The target is a transcriptional regulator, possibly a single domain of it.

Target sequence: MALTRDFRETIRERAQSEPAFRQALLREGLQLIYDGDLATGRSILRNYINATVGFTELSKMTQISSPSLQRMFGPNGNPTVENLFGVIGHLQRHERVSVELQMHTY

Starting minibinder sequence: MSKYKVKPRRREVGGKLVYTMAFILEKETNEGVAFLVADKGSENPLDINKIKDKKEIKKAALDYYEKHILPNQ

This is the structural model for those sequences.
Amino acid sequence: MALTRDFRETIRERAQSEPAFRQALLREGLQLIYDGDLATGRSILRNYINATVGFTELSKMTQISSPSLQRMFGPNGNPTVENLFGVIGHLQRHERVSVELQMHTY
Amino acid sequence: MSKYKVKPRRREVGGKLVYTMAFILEKETNEGVAFLVADKGSENPLDINKIKDKKEIKKAALDYYEKHILPNQ
């Protein structure tokens, strides 16, 4: 199986069939946000959302309009901390995971 | 100048930080366009967990994307 197939179909297929893969997307998107790379983190979370719940269902879960959610995770989004982490909380509950912070010196 | 940037990701494995993923993003849109994952298997064409240098992993991931993934999209 070649890694060169349609990128978006590959992500969706893996996210739908491999819980470890979609959980890694969620985890790494969150880690990027904690690292201060908000733009990259939001982009990875958008890929996670598109491959899992989708913005229509996320809108129902969060009570935030779908256009606002799509803007929040789009290239020019600037969500409030409250909105961003409110959505993250819903994603974690939907994935049935609890994210724990780990620190190590390097 | 490439239109793409690479964000390599490290995790602690056995007490050591090892590169396990590389995200490739389009610079202008910041859109994620490829996710390369360190899988142990004969079908993984880029073994990123054996690369220790950040600049080396960025170059390897970008070269792989531009040569093998992008032309076939």

All structures and binding outcomes here are predictions from a modelled interface, not measurements.

## R11->E

The replacement R11->E reversed a charge on the binder's first strand, where the arginine lay against target R27 despite their like charges. Compared with the parent sequence, the variant ranked lower for predicted binding. It could not be placed reliably on the target, so the contacts do not explain why an apparently complementary charge did not help.

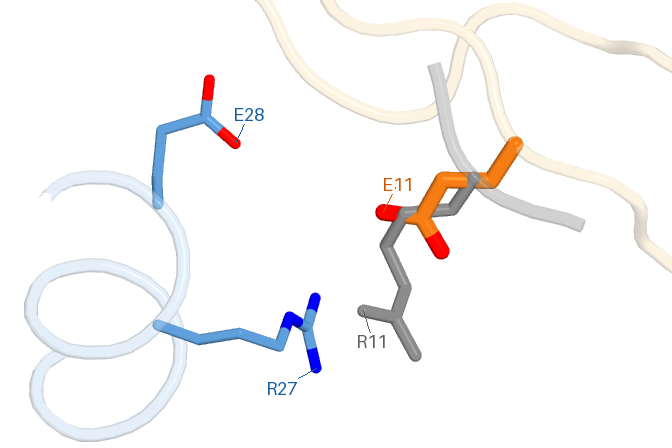
R11->E near target R27 and E28, with the old side chain gray, the new one orange and target residues blue. These views use one predicted model apiece and draw its polar contacts as dashes; only those that persist from model to model count as bonds in the text.

## T29->I

Binder T29, a loop residue that only grazed target P75, became the more hydrophobic isoleucine. This variant was predicted to bind more weakly than the parent sequence. No dependable pose emerged. With so little target contact to lose, the threonine may have mattered more to the loop itself.

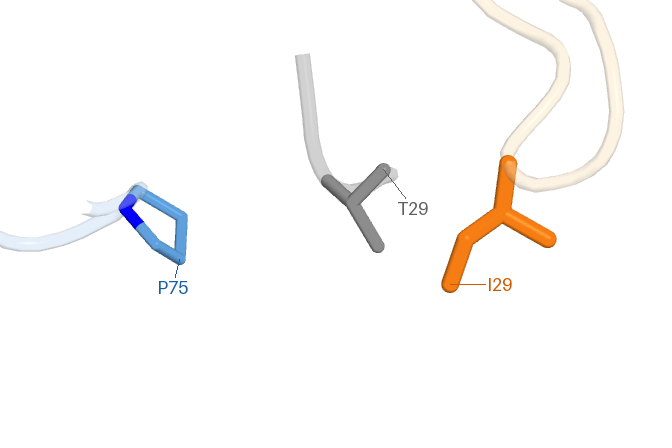
T29->I beside target P75, with the variant laid onto the parent's pose.

## R11->A

R11->A cut the binder side chain resting on target R27 back to a methyl group. In the model, the variant engaged the target less strongly than the parent sequence did. Its placement was uncertain, but neither reversing nor removing the charge had helped, which suggested that the arginine contributed more than any repulsion cost.

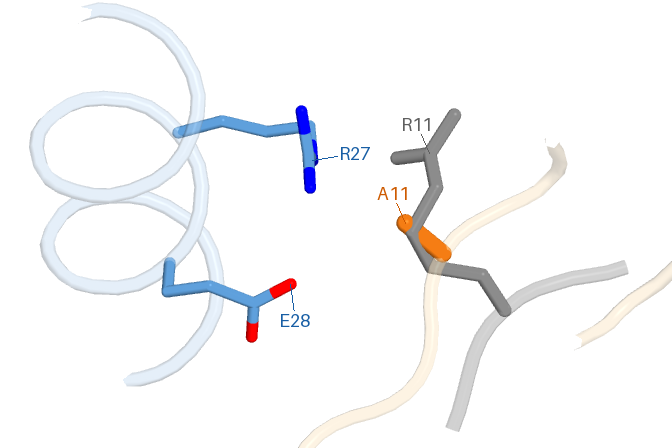
R11->A with target R27 and E28.

## G32->Y

G32->Y put a large aromatic ring on a binder loop position whose backbone hydrogen-bonded to target S43. Set against the parent sequence, the variant ranked lower for predicted binding. There was no trustworthy pose to inspect; the rigid ring may have been difficult to accommodate so close to the target's helices.

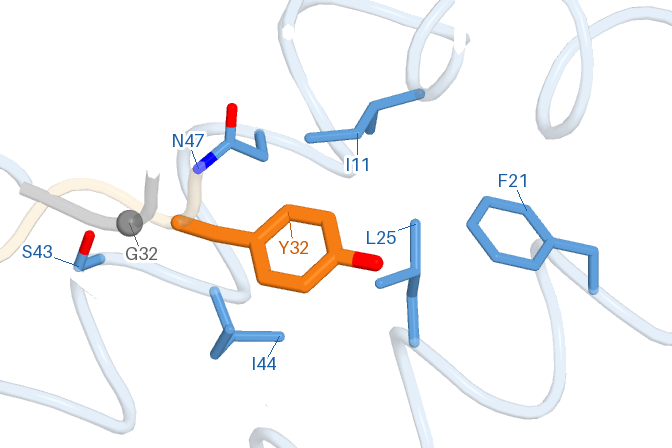
G32->Y among target I11, F21, L25, S43, I44 and N47.

## L17->N

On the binder's second strand, L17 leaned on target H104 and was replaced with the polar asparagine. This variant was predicted to bind about as strongly as the parent sequence. N17 kept no consistent contact with the target, so the leucine's packing probably counted for little. The replacement was not kept.

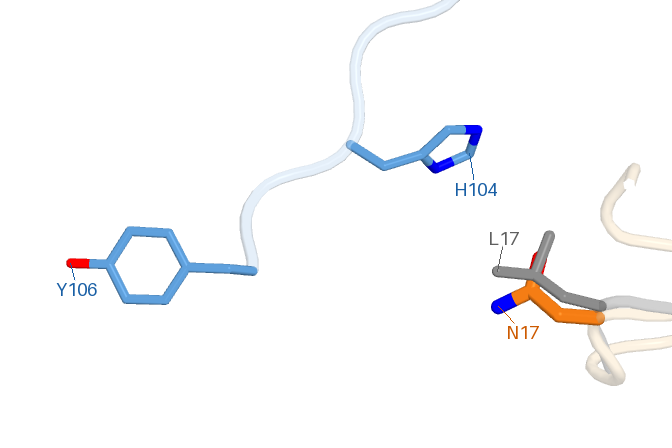
L17->N near target H104 and Y106.

## R9->P

R9->P altered the binder's first strand, where the arginine packed against target E28 and L32 and formed salt bridges with target E28 and D35. The variant was modelled as engaging the target less strongly than the parent sequence did, and its binding mode was unresolved. Proline cannot form those salt bridges and lacks the backbone NH used in strand pairing, so either loss could have contributed.

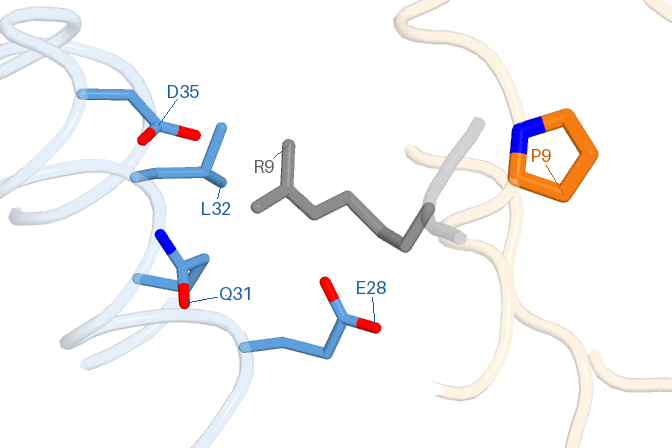
R9->P with target E28, Q31, L32 and D35.

## G32->L

G32->L added a branched aliphatic side chain to the binder glycine that hydrogen-bonded through its backbone to target S43. Benchmarked against the parent sequence, the variant ranked higher for predicted binding and became the new parent.

The leucine nestled against target F7, I44 and N47, while binder F35 gave up its contacts with the latter two. The gain probably came from covering this largely hydrophobic patch. Since tyrosine had fared worse than glycine, shape seemed to matter more than bulk alone.

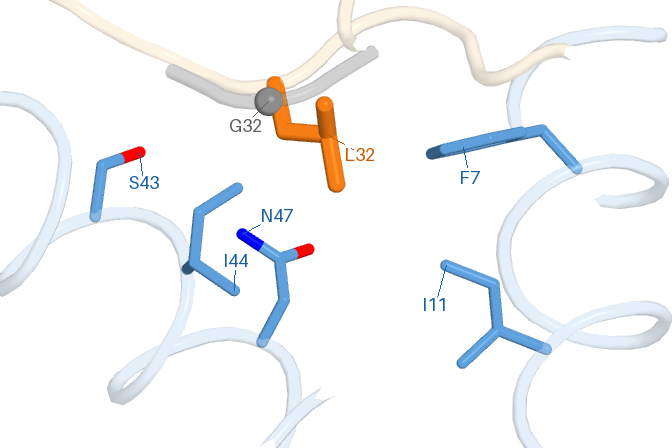
G32->L among target F7, I11, S43, I44 and N47.

## Q73->T

The binder's C-terminal Q73, which only brushed target T4 in the new parent, was shortened to threonine. This variant was expected to bind about as strongly as the parent sequence. T73 found no lasting partner on the target, consistent with a terminus that contributed little, and the glutamine stayed.

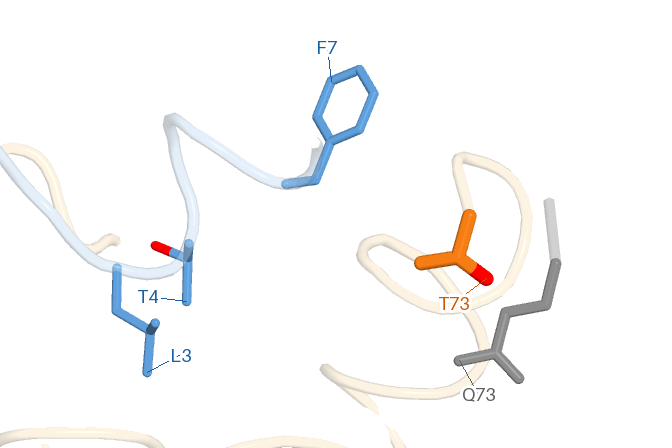
Q73->T near target L3, T4 and F7.

## R11->Y

R11->Y exchanged the binder arginine lying against target R27 for an uncharged aromatic residue. The variant was predicted to engage the target less strongly than the parent sequence did.

The tyrosine packed against target A24 and R27, and binder K5, K7 and Y19 picked up contacts with target T40, L32 and A20, respectively. However, binder R9 lost its salt bridge to target D35, and both R9 and binder F23 came away from target L32. Those losses may have outweighed the additions.

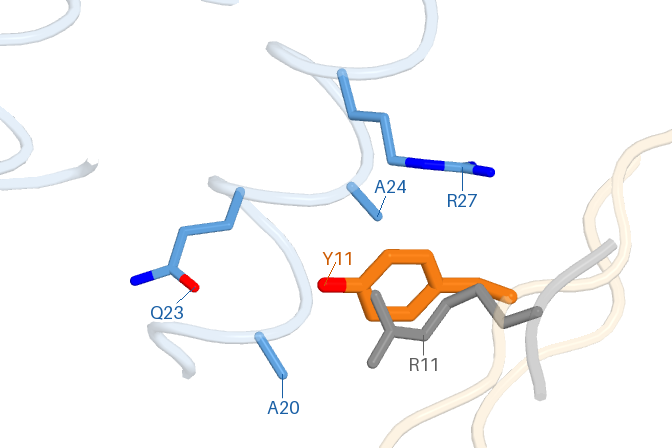
R11->Y with target A20, Q23, A24 and R27, the old binder laid onto the new pose.

## V37->D

V37->D introduced a negative charge on the binder's third strand, where the valine made only glancing contact with target R14. Relative to the parent sequence, the variant ranked higher for predicted binding, and the replacement was carried forward alongside G32->L.

The aspartate formed a salt bridge with target R14. Binder K40 also paired with target E18, although it came near the like charge of R14, and binder E31 lost its bridge to target R46. Giving R14 a close acidic partner was the likeliest source of the gain.

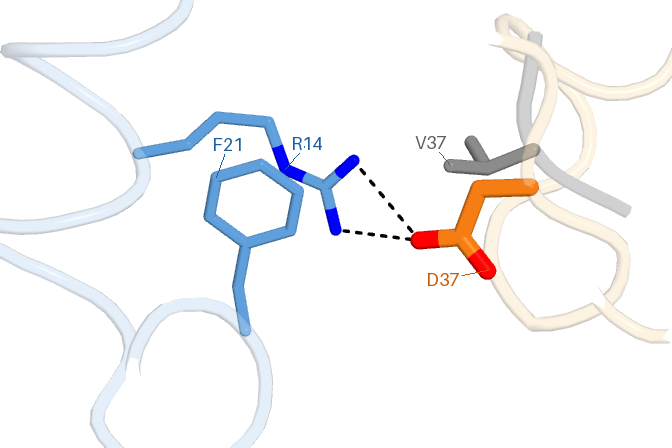
V37->D beside target R14 and F21.

## R9->L

Binder R9, which bridged to target E28 and D35 and lay against target L32, was replaced with leucine. This variant was predicted to bind far more weakly than the parent sequence.

The leucine still touched target E28, but both salt bridges were gone and the pose shifted. Binder R11 left target R27 and binder F23 left E28, while new contacts formed at binder K5, K7 and N30. Leucine suits a strand much better than proline does, so this result pointed to the arginine's charge and reach as the important features.

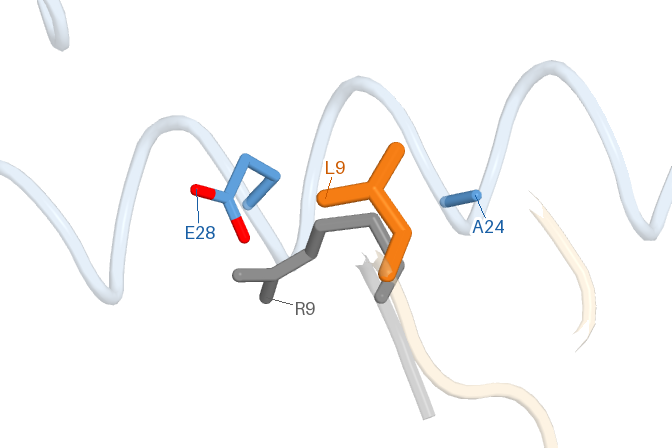
R9->L with target A24 and E28, the old binder laid onto the new pose.

## F23->L

F23->L removed an aromatic ring from the binder's second strand, where it sat against target L25, E28, L32 and I44. In the model, the variant engaged the target far less strongly than the parent sequence did.

Of those partners, the leucine reached only I44. The binder shifted, gaining some contacts elsewhere, but its E31 lost the salt bridge to target R8, and its L32 and F35 both parted from target F7. The broad ring apparently seated the binder in a way that the smaller side chain could not.

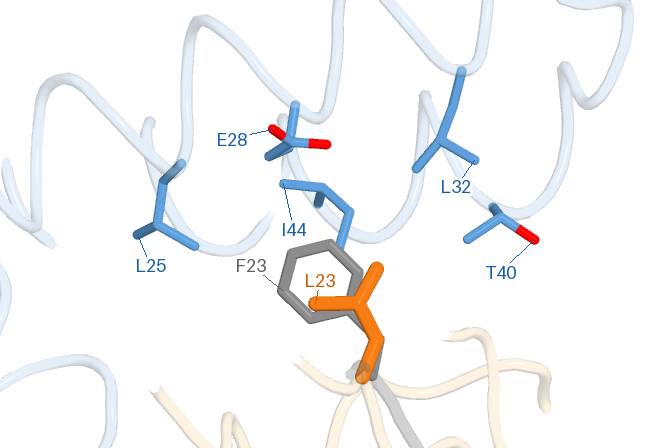
F23->L among target L25, E28, L32, T40 and I44.

## D37->F

D37->F traded the binder aspartate paired with target R14 for a hydrophobic ring. Compared with the parent sequence, the variant ranked lower for predicted binding. The phenylalanine lay against target F21 and A24, and binder M21 also reached A24, but the salt bridge was lost. Charge pairing seemed to be worth more here than extra nonpolar contact.

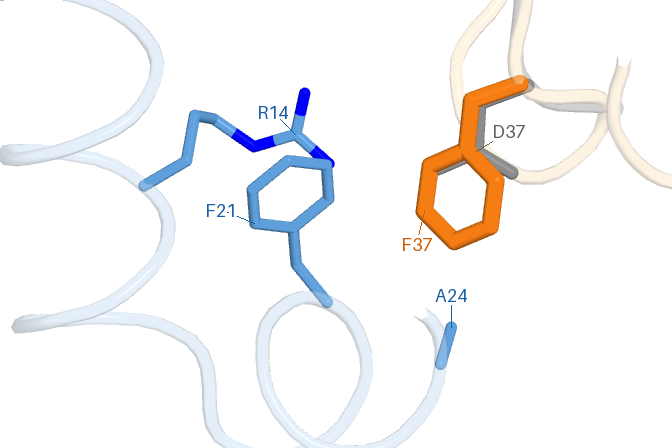
D37->F with target R14, F21 and A24.

## L32->R

Binder L32, which packed against target F7, I44 and N47 and made a backbone hydrogen bond to target R8, became arginine. This variant was predicted to bind far more weakly than the parent sequence. No reliable pose was found, but pushing a charge into a mostly hydrophobic patch would plausibly be costly, because the charged group must shed its water.

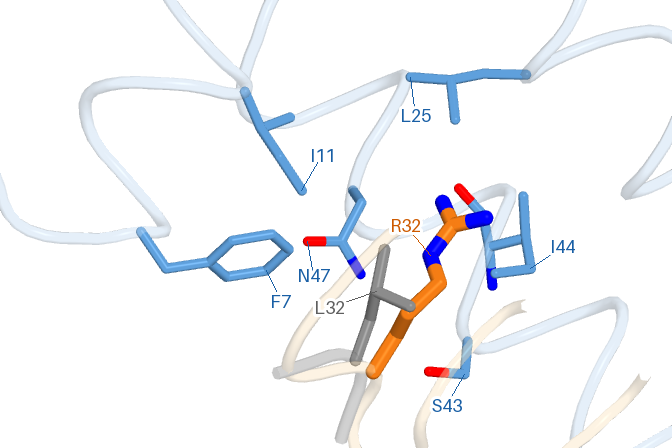
L32->R among target F7, I11, L25, S43, I44 and N47, with the variant laid onto the parent's pose.

## T29->Y

T29->Y placed an aromatic side chain at the binder loop position that skimmed target P75. The variant was computed to engage the target far less strongly than the parent sequence did. Its position on the target was uncertain, leaving the cause open. Both isoleucine and tyrosine had now fared poorly, hinting that this loop needed a small or compact polar residue.

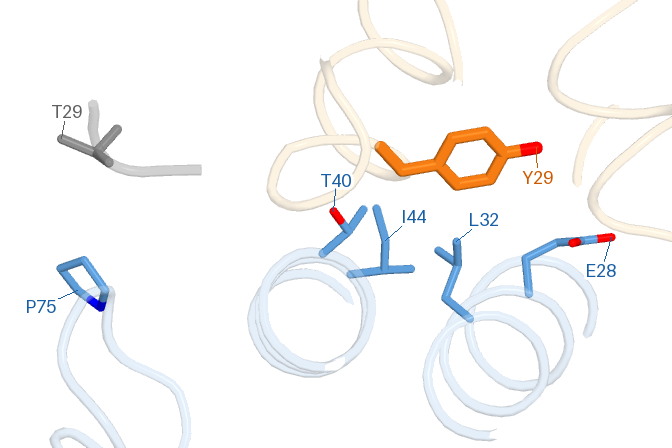
T29->Y with target E28, L32, T40, I44 and P75, the variant laid onto the parent's pose.

## F35->I

F35->I put a smaller hydrophobic residue on the binder's third strand, where the ring contacted target F7, I11 and F21. Against the parent sequence, the variant ranked higher for predicted binding and took its place.

The isoleucine touched the same target residues, so the contacts alone do not explain the gain. Its beta-branched side chain favors strands, and it may also have fitted more comfortably beside binder L32.

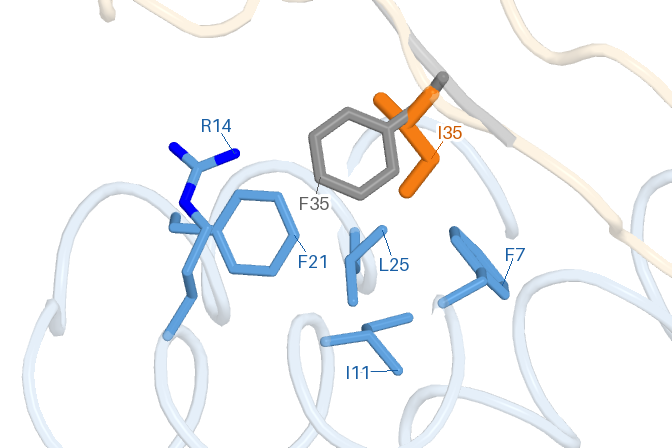
F35->I among target F7, I11, R14, F21 and L25.

## H68->I

H68, on the binder's helix, had no persistent contact with the target and was changed to isoleucine. This variant was predicted to bind about as strongly as the parent sequence. The isoleucine likewise made no stable contact, which probably explains the lack of effect, and the histidine was retained.

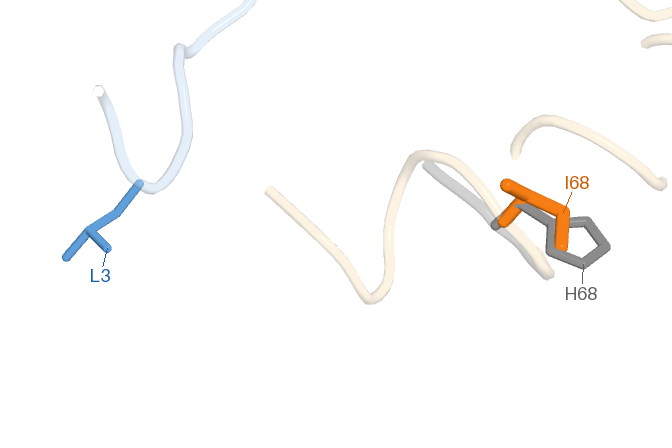
H68->I with target L3.

## What the predictions favor

The best design overall combined G32->L, V37->D and F35->I. It ranked far above the starting sequence for predicted binding, and its interface was modelled with confidence.

Final sequence: MSKYKVKPRRREVGGKLVYTMAFILEKETNELVAILDADKGSENPLDINKIKDKKEIKKAALDYYEKHILPNQ

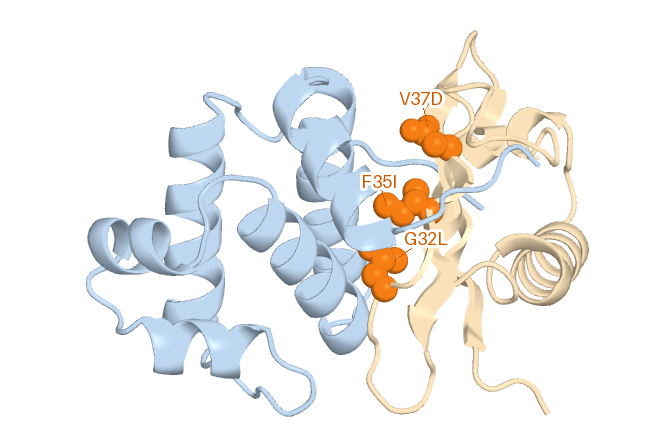
The final complex, with the target pale blue, the binder pale orange and the side chains that differ from the start as orange spheres.

The predictions favor a binder that covers the hydrophobic surface of the target's helices with side chains of well-matched size. At binder position 23, that means an aromatic ring spanning target L25, E28, L32 and I44. At binder positions 32 and 35, it means aliphatic residues: leucine against target F7, I44 and N47, and isoleucine against target F7, I11 and F21.

Around this core, they favor complementary charges, especially binder R9 for target E28 and D35, and binder D37 for target R14. Salt bridges from binder K7, E31 and K40 to target D37, R8 and E18, respectively, were also modelled, though those binder positions were never varied. Arginine was preferred at binder position 11 over glutamate, alanine and tyrosine, even next to target R27.

The predictions argue against trading the salt bridges at binder positions 9 and 37 for hydrophobic contact, shrinking binder F23, putting tyrosine or arginine at binder position 32, or enlarging binder T29. The replacements tried at binder positions 17, 68 and 73 made little predicted difference.